# An antibody Fv against ribosomal protein bL28

Target, large ribosomal subunit protein bL28: MSRVCDITGQGKSFGNKVSHSNRKTKRTYLVNLHNVTLLSDILNRKFKFKVSSRTLRTIDYKGGFDLYLLNTSSRKLTDKAQKIKKLVKNAVAKGVKVSL

Starting Fv: VH: EVQLVESGGGLVQPGGSLRLSCAASGFIVGNHTMNWVRQAPGKGLEWVGEIRSKLKGSTTHYAESVKGRFTISRDDSKNSLYLQMNSLKTEDTAVYYCARLENNGIRTPSGYNPPGPWGQGTTVTVSS VL: DIVMTQTPLSLSVTPGQPASISCKSSQSLLSSNGWTYLNWVLQKPGQSPQRLIYEVSNRASGVPDRFSGSGSGTDFTLKISRVEAEDVGVYYCMQNRGLPTFGQGTKLEIK

Here is the predicted structure of the unmutated complex.
Amino acid sequence: MSRVCDITGQGKSFGNKVSHSNRKTKRTYLVNLHNVTLLSDILNRKFKFKVSSRTLRTIDYKGGFDLYLLNTSSRKLTDKAQKIKKLVKNAVAKGVKVSL
Amino acid sequence: EVQLVESGGGLVQPGGSLRLSCAASGFIVGNHTMNWVRQAPGKGLEWVGEIRSKLKGSTTHYAESVKGRFTISRDDSKNSLYLQMNSLKTEDTAVYYCARLENNGIRTPSGYNPPGPWGQGTTVTVSS
Amino acid sequence: DIVMTQTPLSLSVTPGQPASISCKSSQSLLSSNGWTYLNWVLQKPGQSPQRLIYEVSNRASGVPDRFSGSGSGTDFTLKISRVEAEDVGVYYCMQNRGLPTFGQGTKLEIK
Repeated sequence: MSRVCDITGQGKSFGNKVSHSNRKTKRTYLVNLHNVTLLSDILNRKFKFKVSSRTLRTIDYKGGFDLYLLNTSSRKLTDKAQKIKKLVKNAVAKGVKVSL
Repeated sequence: EVQLVESGGGLVQPGGSLRLSCAASGFIVGNHTMNWVRQAPGKGLEWVGEIRSKLKGSTTHYAESVKGRFTISRDDSKNSLYLQMNSLKTEDTAVYYCARLENNGIRTPSGYNPPGPWGQGTTVTVSS
Repeated sequence: DIVMTQTPLSLSVTPGQPASISCKSSQSLLSSNGWTYLNWVLQKPGQSPQRLIYEVSNRASGVPDRFSGSGSGTDFTLKISRVEAEDVGVYYCMQNRGLPTFGQGTKLEIK
């Protein structure tokens, strides 16, 4: 079952230094995933993904999916997202202009 | 949090000039298309103009009613948007808002949406 | 410029009753990328405008599910299934397929 972000691979995780309990022993930070549609102006395409709230905030902060991909290290991206990043980079290199 | 704060409004005579500012926080203003929208007393919303993101060449566009008189600019180092208003007319009297009118191509059924894509507004009064 | 035409311009509604607002554009708001650039904005008395619905039918965060948007191409509708007192204000449709333009606004009042 995919409980990981399609863009960053961020998934189910335990919080830092969580050995204290329940407060005691069991601290599971489930990543909130949203079913989203992300528009790429450069590719003139829509993509459907499950994306964490953190990643959505970063995409919005950076100005959309294209700029996010161009300004995010490939090491931080899933294979799915890296393939799209490559398509975006290739389109920019071929002089594809962002339309209105 | 995403926030837009307008300033610089005031009273000015017809033919005068005024410069409005919009300070943005919580996002990179140069990565978004940013807009000025105004609302005359008792009237509806009227788009004034835009400056597009750096990716789109930072081009500007204006409503016909203000073209040639108003100029939008952006200072990326201050994360701020400006509206220079020249040759002001009484019909330019309005509350002026800066706004992000697009959602950067993000659609989610869960209602994800940053709060505050509109500022609080700043009032410009053009009167003799 | 894409002209946005709203009807009616004013609504007076008994609490609990439905309301419907029509918005028509002079050109299609559907782009080749599959996005329809139609939004609804609400301005409550004494407040700044706020996003209500984006891309035809998607409610912004915090918007109750009694609000729904529909339509395609050039014809769009905002519906409130059961109007409540806090729904008073002016509703604008807005397009951003081209240079942004707003409808004239529909003032919703409680009677």

Binder residues carry H: or L: for the heavy or light chain, and target residues have no prefix. Numbering is sequential along each chain. All structures and binding effects here come from computation, not measurement.

The site includes a strand from His34 to Leu39, nearby Asp41, Asn44 and Lys46, and a helical face around Asp60. CDR-H3 follows the strand and reaches the helix, CDR-H1 meets Tyr61 and Lys62, CDR-H2 lies by Asp41 and Leu67, and CDR-L1 covers Leu39 and Asn44. Each mutant is built on the parent, the best design so far, which changes only when a mutant beats it.

## The heavy-chain loops across strand and helix

Should the binder carry H:Gly26→Ala/H:Gly105→Ser/H:Ser110→Thr, its predicted affinity falls. H:Ala26 grazes Tyr61 as glycine does, and H:Ser105 keeps the backbone hydrogen bond to Leu39 while adding packing. However, H:Thr110 loses the hydrogen bond to His34, and H:Asn104 loses its bond to the Asp60 backbone. The added bulk may nudge CDR-H3 out of place.

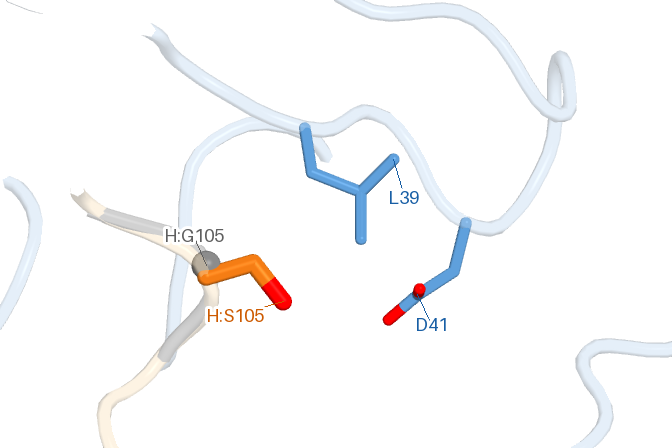
H:Gly105→Ser near Leu39 and Asp41, with the old side chain gray, the new one orange and target residues blue. Throughout, dashed lines are the polar contacts of just the one model drawn; some don't hold up in repeat predictions, and the text doesn't count them.

H:Asn31→Gln/H:Lys56→Leu/H:Arg100→His, applied to the parent, yields a tighter predicted binder and becomes the new parent. H:Gln31 still rests against Lys62 and Leu67 but drops the hydrogen bond to the Lys62 backbone. The salt bridges from H:Lys56 to Asp41 and H:Arg100 to Asp60 also disappear. These losses do not explain the gain.

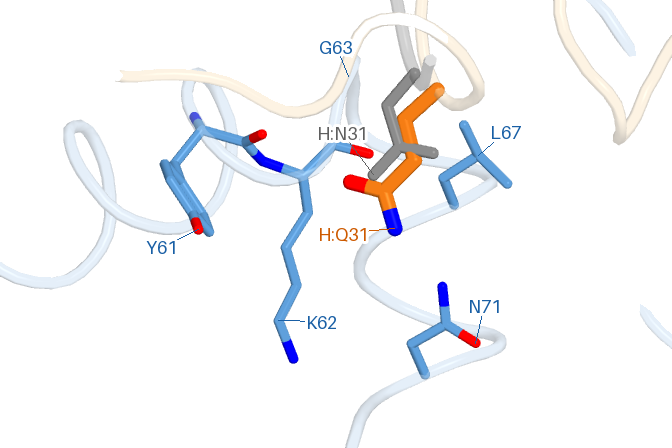
H:Asn31→Gln beside Tyr61, Lys62 and Leu67.

In a word, the prediction for H:Gln31→Leu/H:His32→Asp/H:Tyr112→Glu is worse, and by a wide margin. No reliable pose emerges. In the parent, H:Gln31 contacts Lys62 and Leu67, H:His32 sits near Asp60, and H:Tyr112 lies on Leu56 and Arg57. The new carboxylates may be repelled by Asp60 just as the aromatic packing is removed.

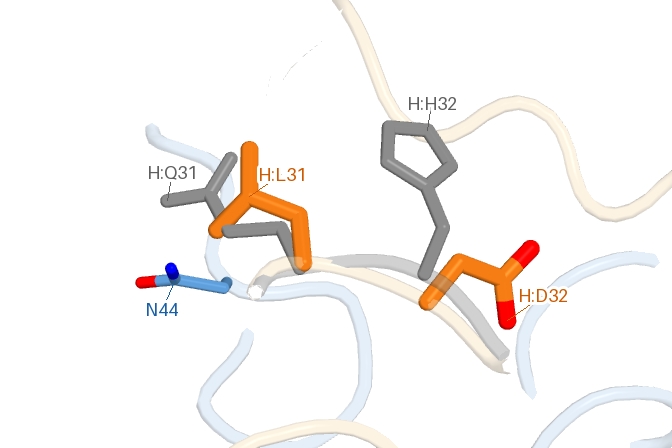
H:Gln31→Leu and H:His32→Asp with Asn44, the old binder laid onto the new pose.

## The rim around Tyr61 and Leu67

H:Ile28→Leu/H:Arg52→Leu greatly weakens predicted binding. The parent's H:Ile28 packs against Tyr61, while H:Arg52 only brushes the target's C-terminal tail. The mutant cannot be placed with confidence, so altered packing and a disturbed CDR-H2 both remain guesses.

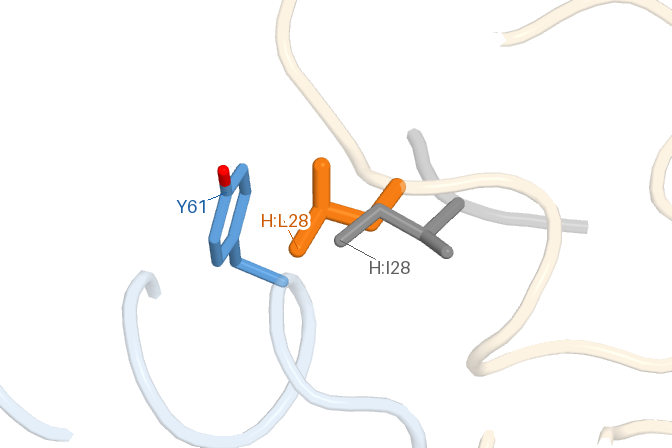
H:Ile28→Leu beside Tyr61.

Should the binder carry H:Phe27→Tyr/H:Leu55→Ser/L:Gly34→Arg, its affinity is expected to fall sharply. In the parent, H:Phe27 skims Tyr61, H:Leu55 covers Ile42, Leu67 and Leu70, and the L:Gly34 backbone bonds to Lys46. Serine would cover that hydrophobic patch poorly, and arginine would put positive charge beside a lysine, but the mutant's pose is too uncertain to confirm either effect.

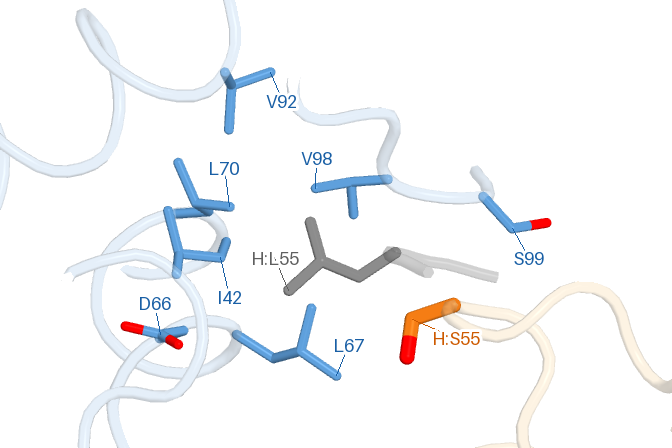
H:Leu55→Ser with Ile42, Leu67, Leu70 and Val98.

## CDR-H3 at the Asp60 helix

H:Ile106→Gly/H:Tyr112→Leu yields a much looser binder in the model, with no dependable pose. The parent's H:Ile106 sits between strand and helix, against Leu38, Ile59 and Asp60. Glycine presumably leaves that space empty, while leucine replaces the ring lying on Leu56 and Arg57.

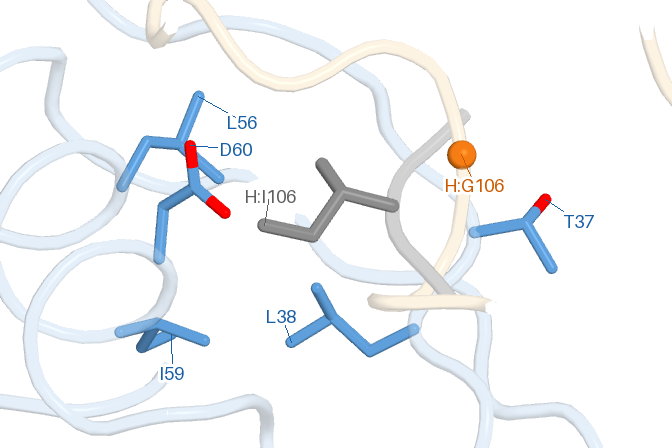
H:Ile106→Gly among Leu38, Leu56, Ile59 and Asp60.

The short verdict on H:Asn104→Val/H:Pro114→Gly is much worse predicted binding. H:Asn104 hydrogen-bonds to the backbone and side chain of Asp60, which valine's side chain cannot do. H:Pro114 hardly meets Asp60 but may stiffen the loop. The mutant has no trustworthy pose, and the two effects cannot be separated.

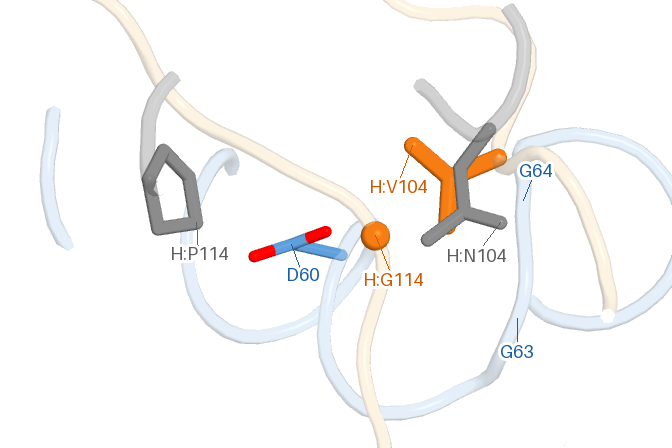
H:Asn104→Val and H:Pro114→Gly near Asp60, Gly63 and Gly64.

## The strand edge and Asp41

H:Leu56→Lys/H:Pro109→Asp strengthens predicted binding, and both swaps carry forward. The restored H:Lys56 regains its salt bridge with Asp41. H:Asp109 forms a backbone hydrogen bond with Asn35, which proline only grazes, plausibly because proline lacks an amide hydrogen. H:Arg107 also no longer sits close to the like charge of Lys46.

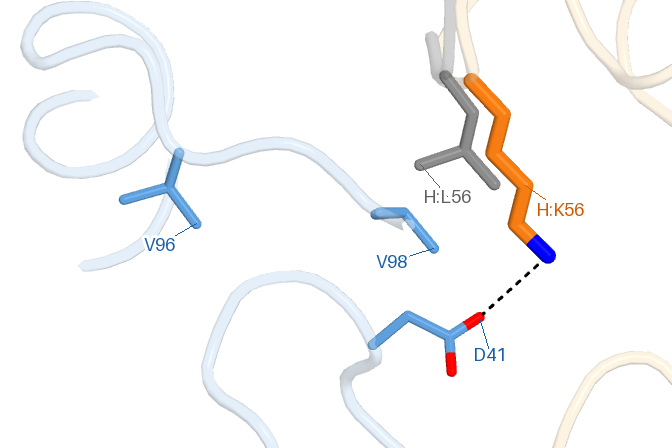
H:Leu56→Lys with Asp41, Val96 and Val98.

Should the binder carry H:Leu55→Tyr/L:Asn33→Tyr, its computed affinity drops steeply. H:Tyr55 retains the contacts with Ile42 and Leu67, and L:Tyr33 retains Leu39 and Asn44 while adding a hydrogen bond to Asp41. H:Arg107 approaches Lys46 again, but the contacts hardly account for so large a loss.

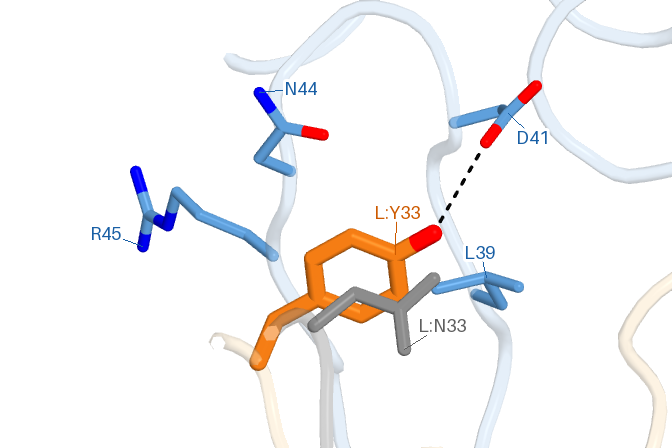
L:Asn33→Tyr beside Leu39, Asp41 and Asn44.

H:Phe27→Ile/H:Arg107→Tyr, applied to the parent, yields a far looser predicted binder. H:Ile27 gives up phenylalanine's packing against Tyr61. H:Tyr107 keeps the backbone bond to Thr37 and leans on that residue, but the bond from H:Asp109 to Asn35 is lost. Either the missing ring or the frayed strand pairing could be responsible.

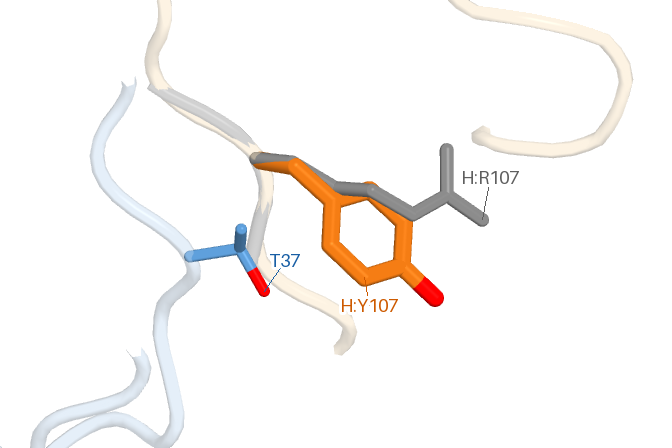
H:Arg107→Tyr beside Thr37.

Summed up briefly, H:Asp109→Pro/H:Tyr112→Leu is predicted to be far worse. Proline removes the backbone bond to Asn35, and H:Arg107 is again near Lys46. H:Leu112 keeps Leu56 but trades Arg57 for Asp60. This fits a preference for backbone pairing at H:109 and a ring at H:112, though neither swap is isolated.

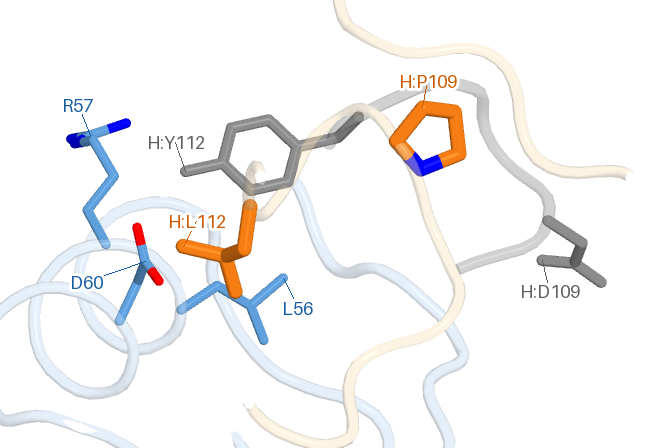
H:Tyr112→Leu and H:Asp109→Pro with Leu56, Arg57 and Asp60, the old binder laid onto the new pose.

H:Ser110→Lys/L:Gly34→Pro severely weakens modelled binding. H:Lys110 loses serine's hydrogen bond and packing with His34. L:Pro34 touches Lys46 but no longer hydrogen-bonds to it, perhaps because proline cannot adopt glycine's backbone shape.

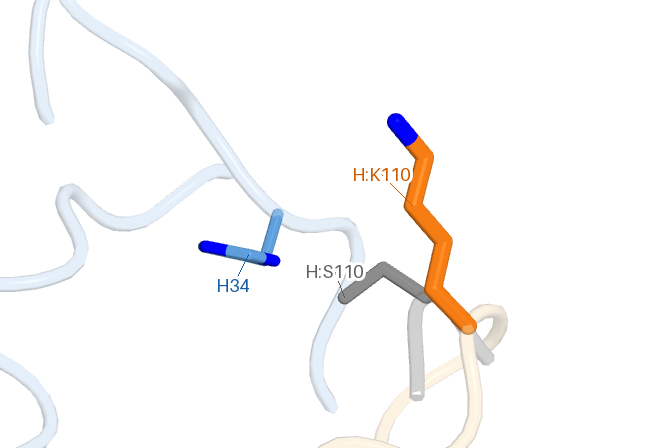
H:Ser110→Lys beside His34.

## The helical face and its flanks

Should the binder carry H:Asp109→Glu/H:Pro115→Tyr, its predicted affinity holds about steady, and the parent stays. H:Glu109 preserves the bond to Asn35, as suits a backbone interaction. H:Tyr115 gains packing and a backbone hydrogen bond with Asp60, while H:Pro114 loses its packing there. H:Arg107 nears Lys46 here too, so that proximity alone is unlikely to explain the earlier large losses.

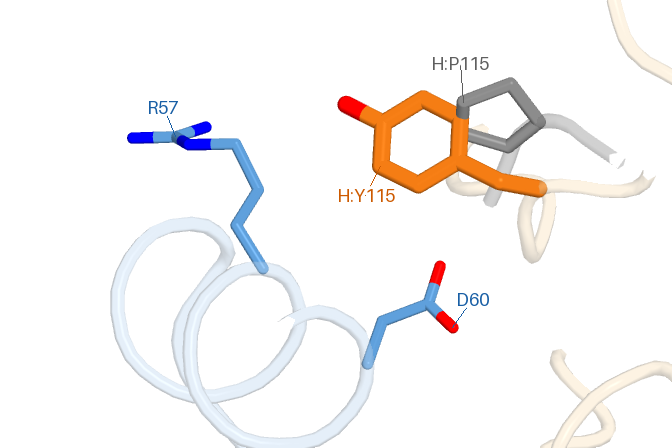
H:Pro115→Tyr near Arg57 and Asp60.

H:Arg52→Asn/H:Ile106→Leu yields a much looser computed binder. H:Leu106 touches Leu38, Ile59 and Asp60 just as isoleucine does. H:Asn52 loses a faint contact with Leu100, and the salt bridge from H:Lys56 to Asp41 breaks. H:Arg52 may support CDR-H2, which would fit both mutants that replace it, or leucine's different branching may fit poorly.

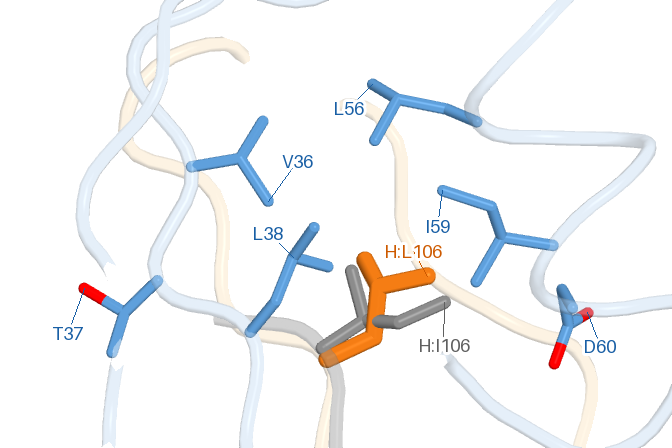
H:Ile106→Leu among Leu38, Leu56, Ile59 and Asp60.

In a word, the prediction for H:Gln31→Asn/H:Ser110→Gly is neutral, and neither swap is kept. H:Asn31 recovers the hydrogen bond to the Lys62 backbone. H:Gly110 lets go of His34, while H:Asp109 adds a bond to the Asn35 backbone. The changes may offset one another, or each may matter little.

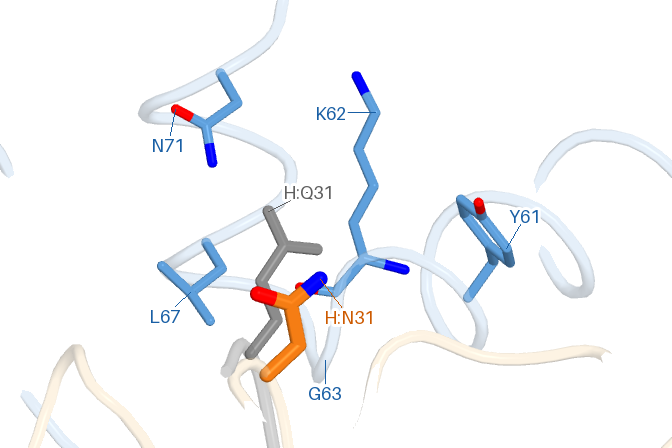
H:Gln31→Asn beside Tyr61, Lys62 and Leu67.

H:His32→Asn/H:His100→Arg strengthens predicted binding and becomes the parent. H:Asn32 gives up histidine's hydrogen bond to the Tyr61 backbone, but H:Arg100 restores the salt bridge to Asp60 where histidine makes no lasting contact. H:Tyr112 now also presses on Asp60, and H:Asn104 on Gly64. The charge pair is a plausible source of the gain, although H:Asn32 may contribute.

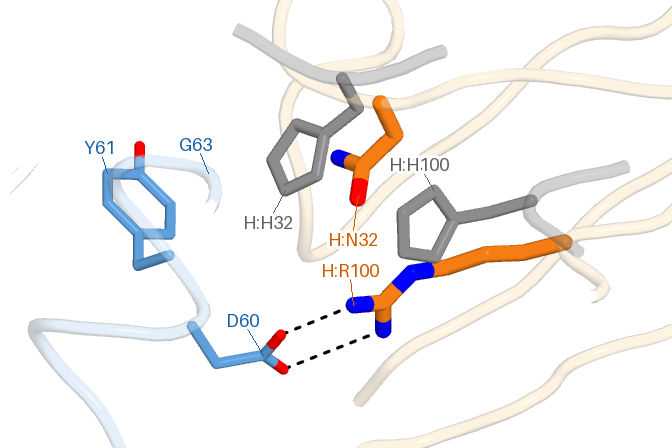
H:His32→Asn and H:His100→Arg around Asp60, Tyr61 and Gly63.

Should the binder carry H:Lys56→Tyr/H:Gly105→Phe/H:Gly111→Lys, its modelled affinity falls a long way. H:Tyr56 still touches Val98 but cannot form the Asp41 salt bridge. H:Phe105 packs against Leu38 and Leu56 at the cost of the backbone bond to Leu39, and H:Lys111 loses a slight contact with His34. H:Tyr112 also releases Asp60. New contacts from H:Ile28, H:Gln31 and H:Leu55 apparently do not compensate.

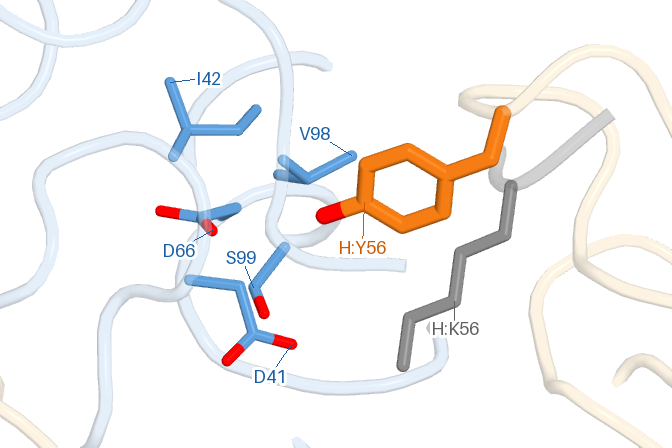
H:Lys56→Tyr near Asp41, Ile42 and Val98.

## The whole interface

The best design is H:Asn31→Gln/H:His32→Asn/H:Pro109→Asp relative to the start, with H:Lys56 and H:Arg100 restored. It is predicted to bind far better than the starting Fv, through a confidently modelled interface.

Final Fv: VH: EVQLVESGGGLVQPGGSLRLSCAASGFIVGQNTMNWVRQAPGKGLEWVGEIRSKLKGSTTHYAESVKGRFTISRDDSKNSLYLQMNSLKTEDTAVYYCARLENNGIRTDSGYNPPGPWGQGTTVTVSS VL: DIVMTQTPLSLSVTPGQPASISCKSSQSLLSSNGWTYLNWVLQKPGQSPQRLIYEVSNRASGVPDRFSGSGSGTDFTLKISRVEAEDVGVYYCMQNRGLPTFGQGTKLEIK

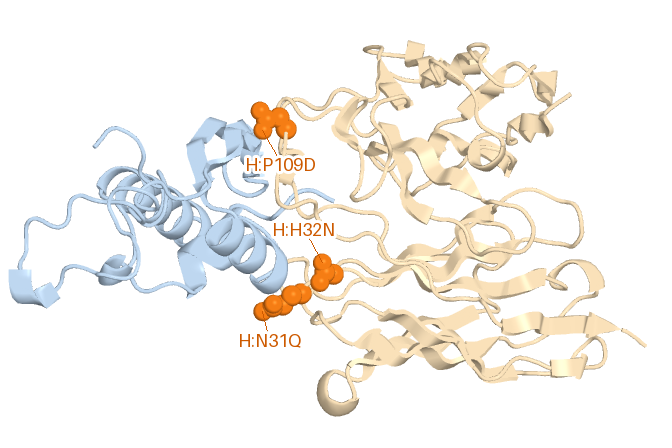
The final complex, with the target pale blue, the binder pale orange and side chains that differ from the start as orange spheres.

The predictions favor a CDR-H3 that pairs backbone to backbone with the target strand, through H:Gly105 at Leu39, H:Arg107 at Thr37 and H:109 at Asn35, where aspartate or glutamate serves. On the helix, they favor hydrophobic H:Ile106 and aromatic H:Tyr112, with polar H:Asn104 and positive H:Arg100 engaging Asp60. At the rim, they favor positive H:Lys56 at Asp41, aliphatic H:Ile28 and H:Leu55 at Tyr61 and Leu67, and flexible L:Gly34 by Lys46. H:31 appears to accept either amide, and H:110 serine or glycine.

Because the swaps come in groups, the cautions are inferences: avoid bulk at H:105 and L:34, proline at H:109, acidic side chains near Asp60, and replacement of H:Arg52 or H:Ile106. Extra contacts from a larger side chain do not by themselves mean tighter predicted binding.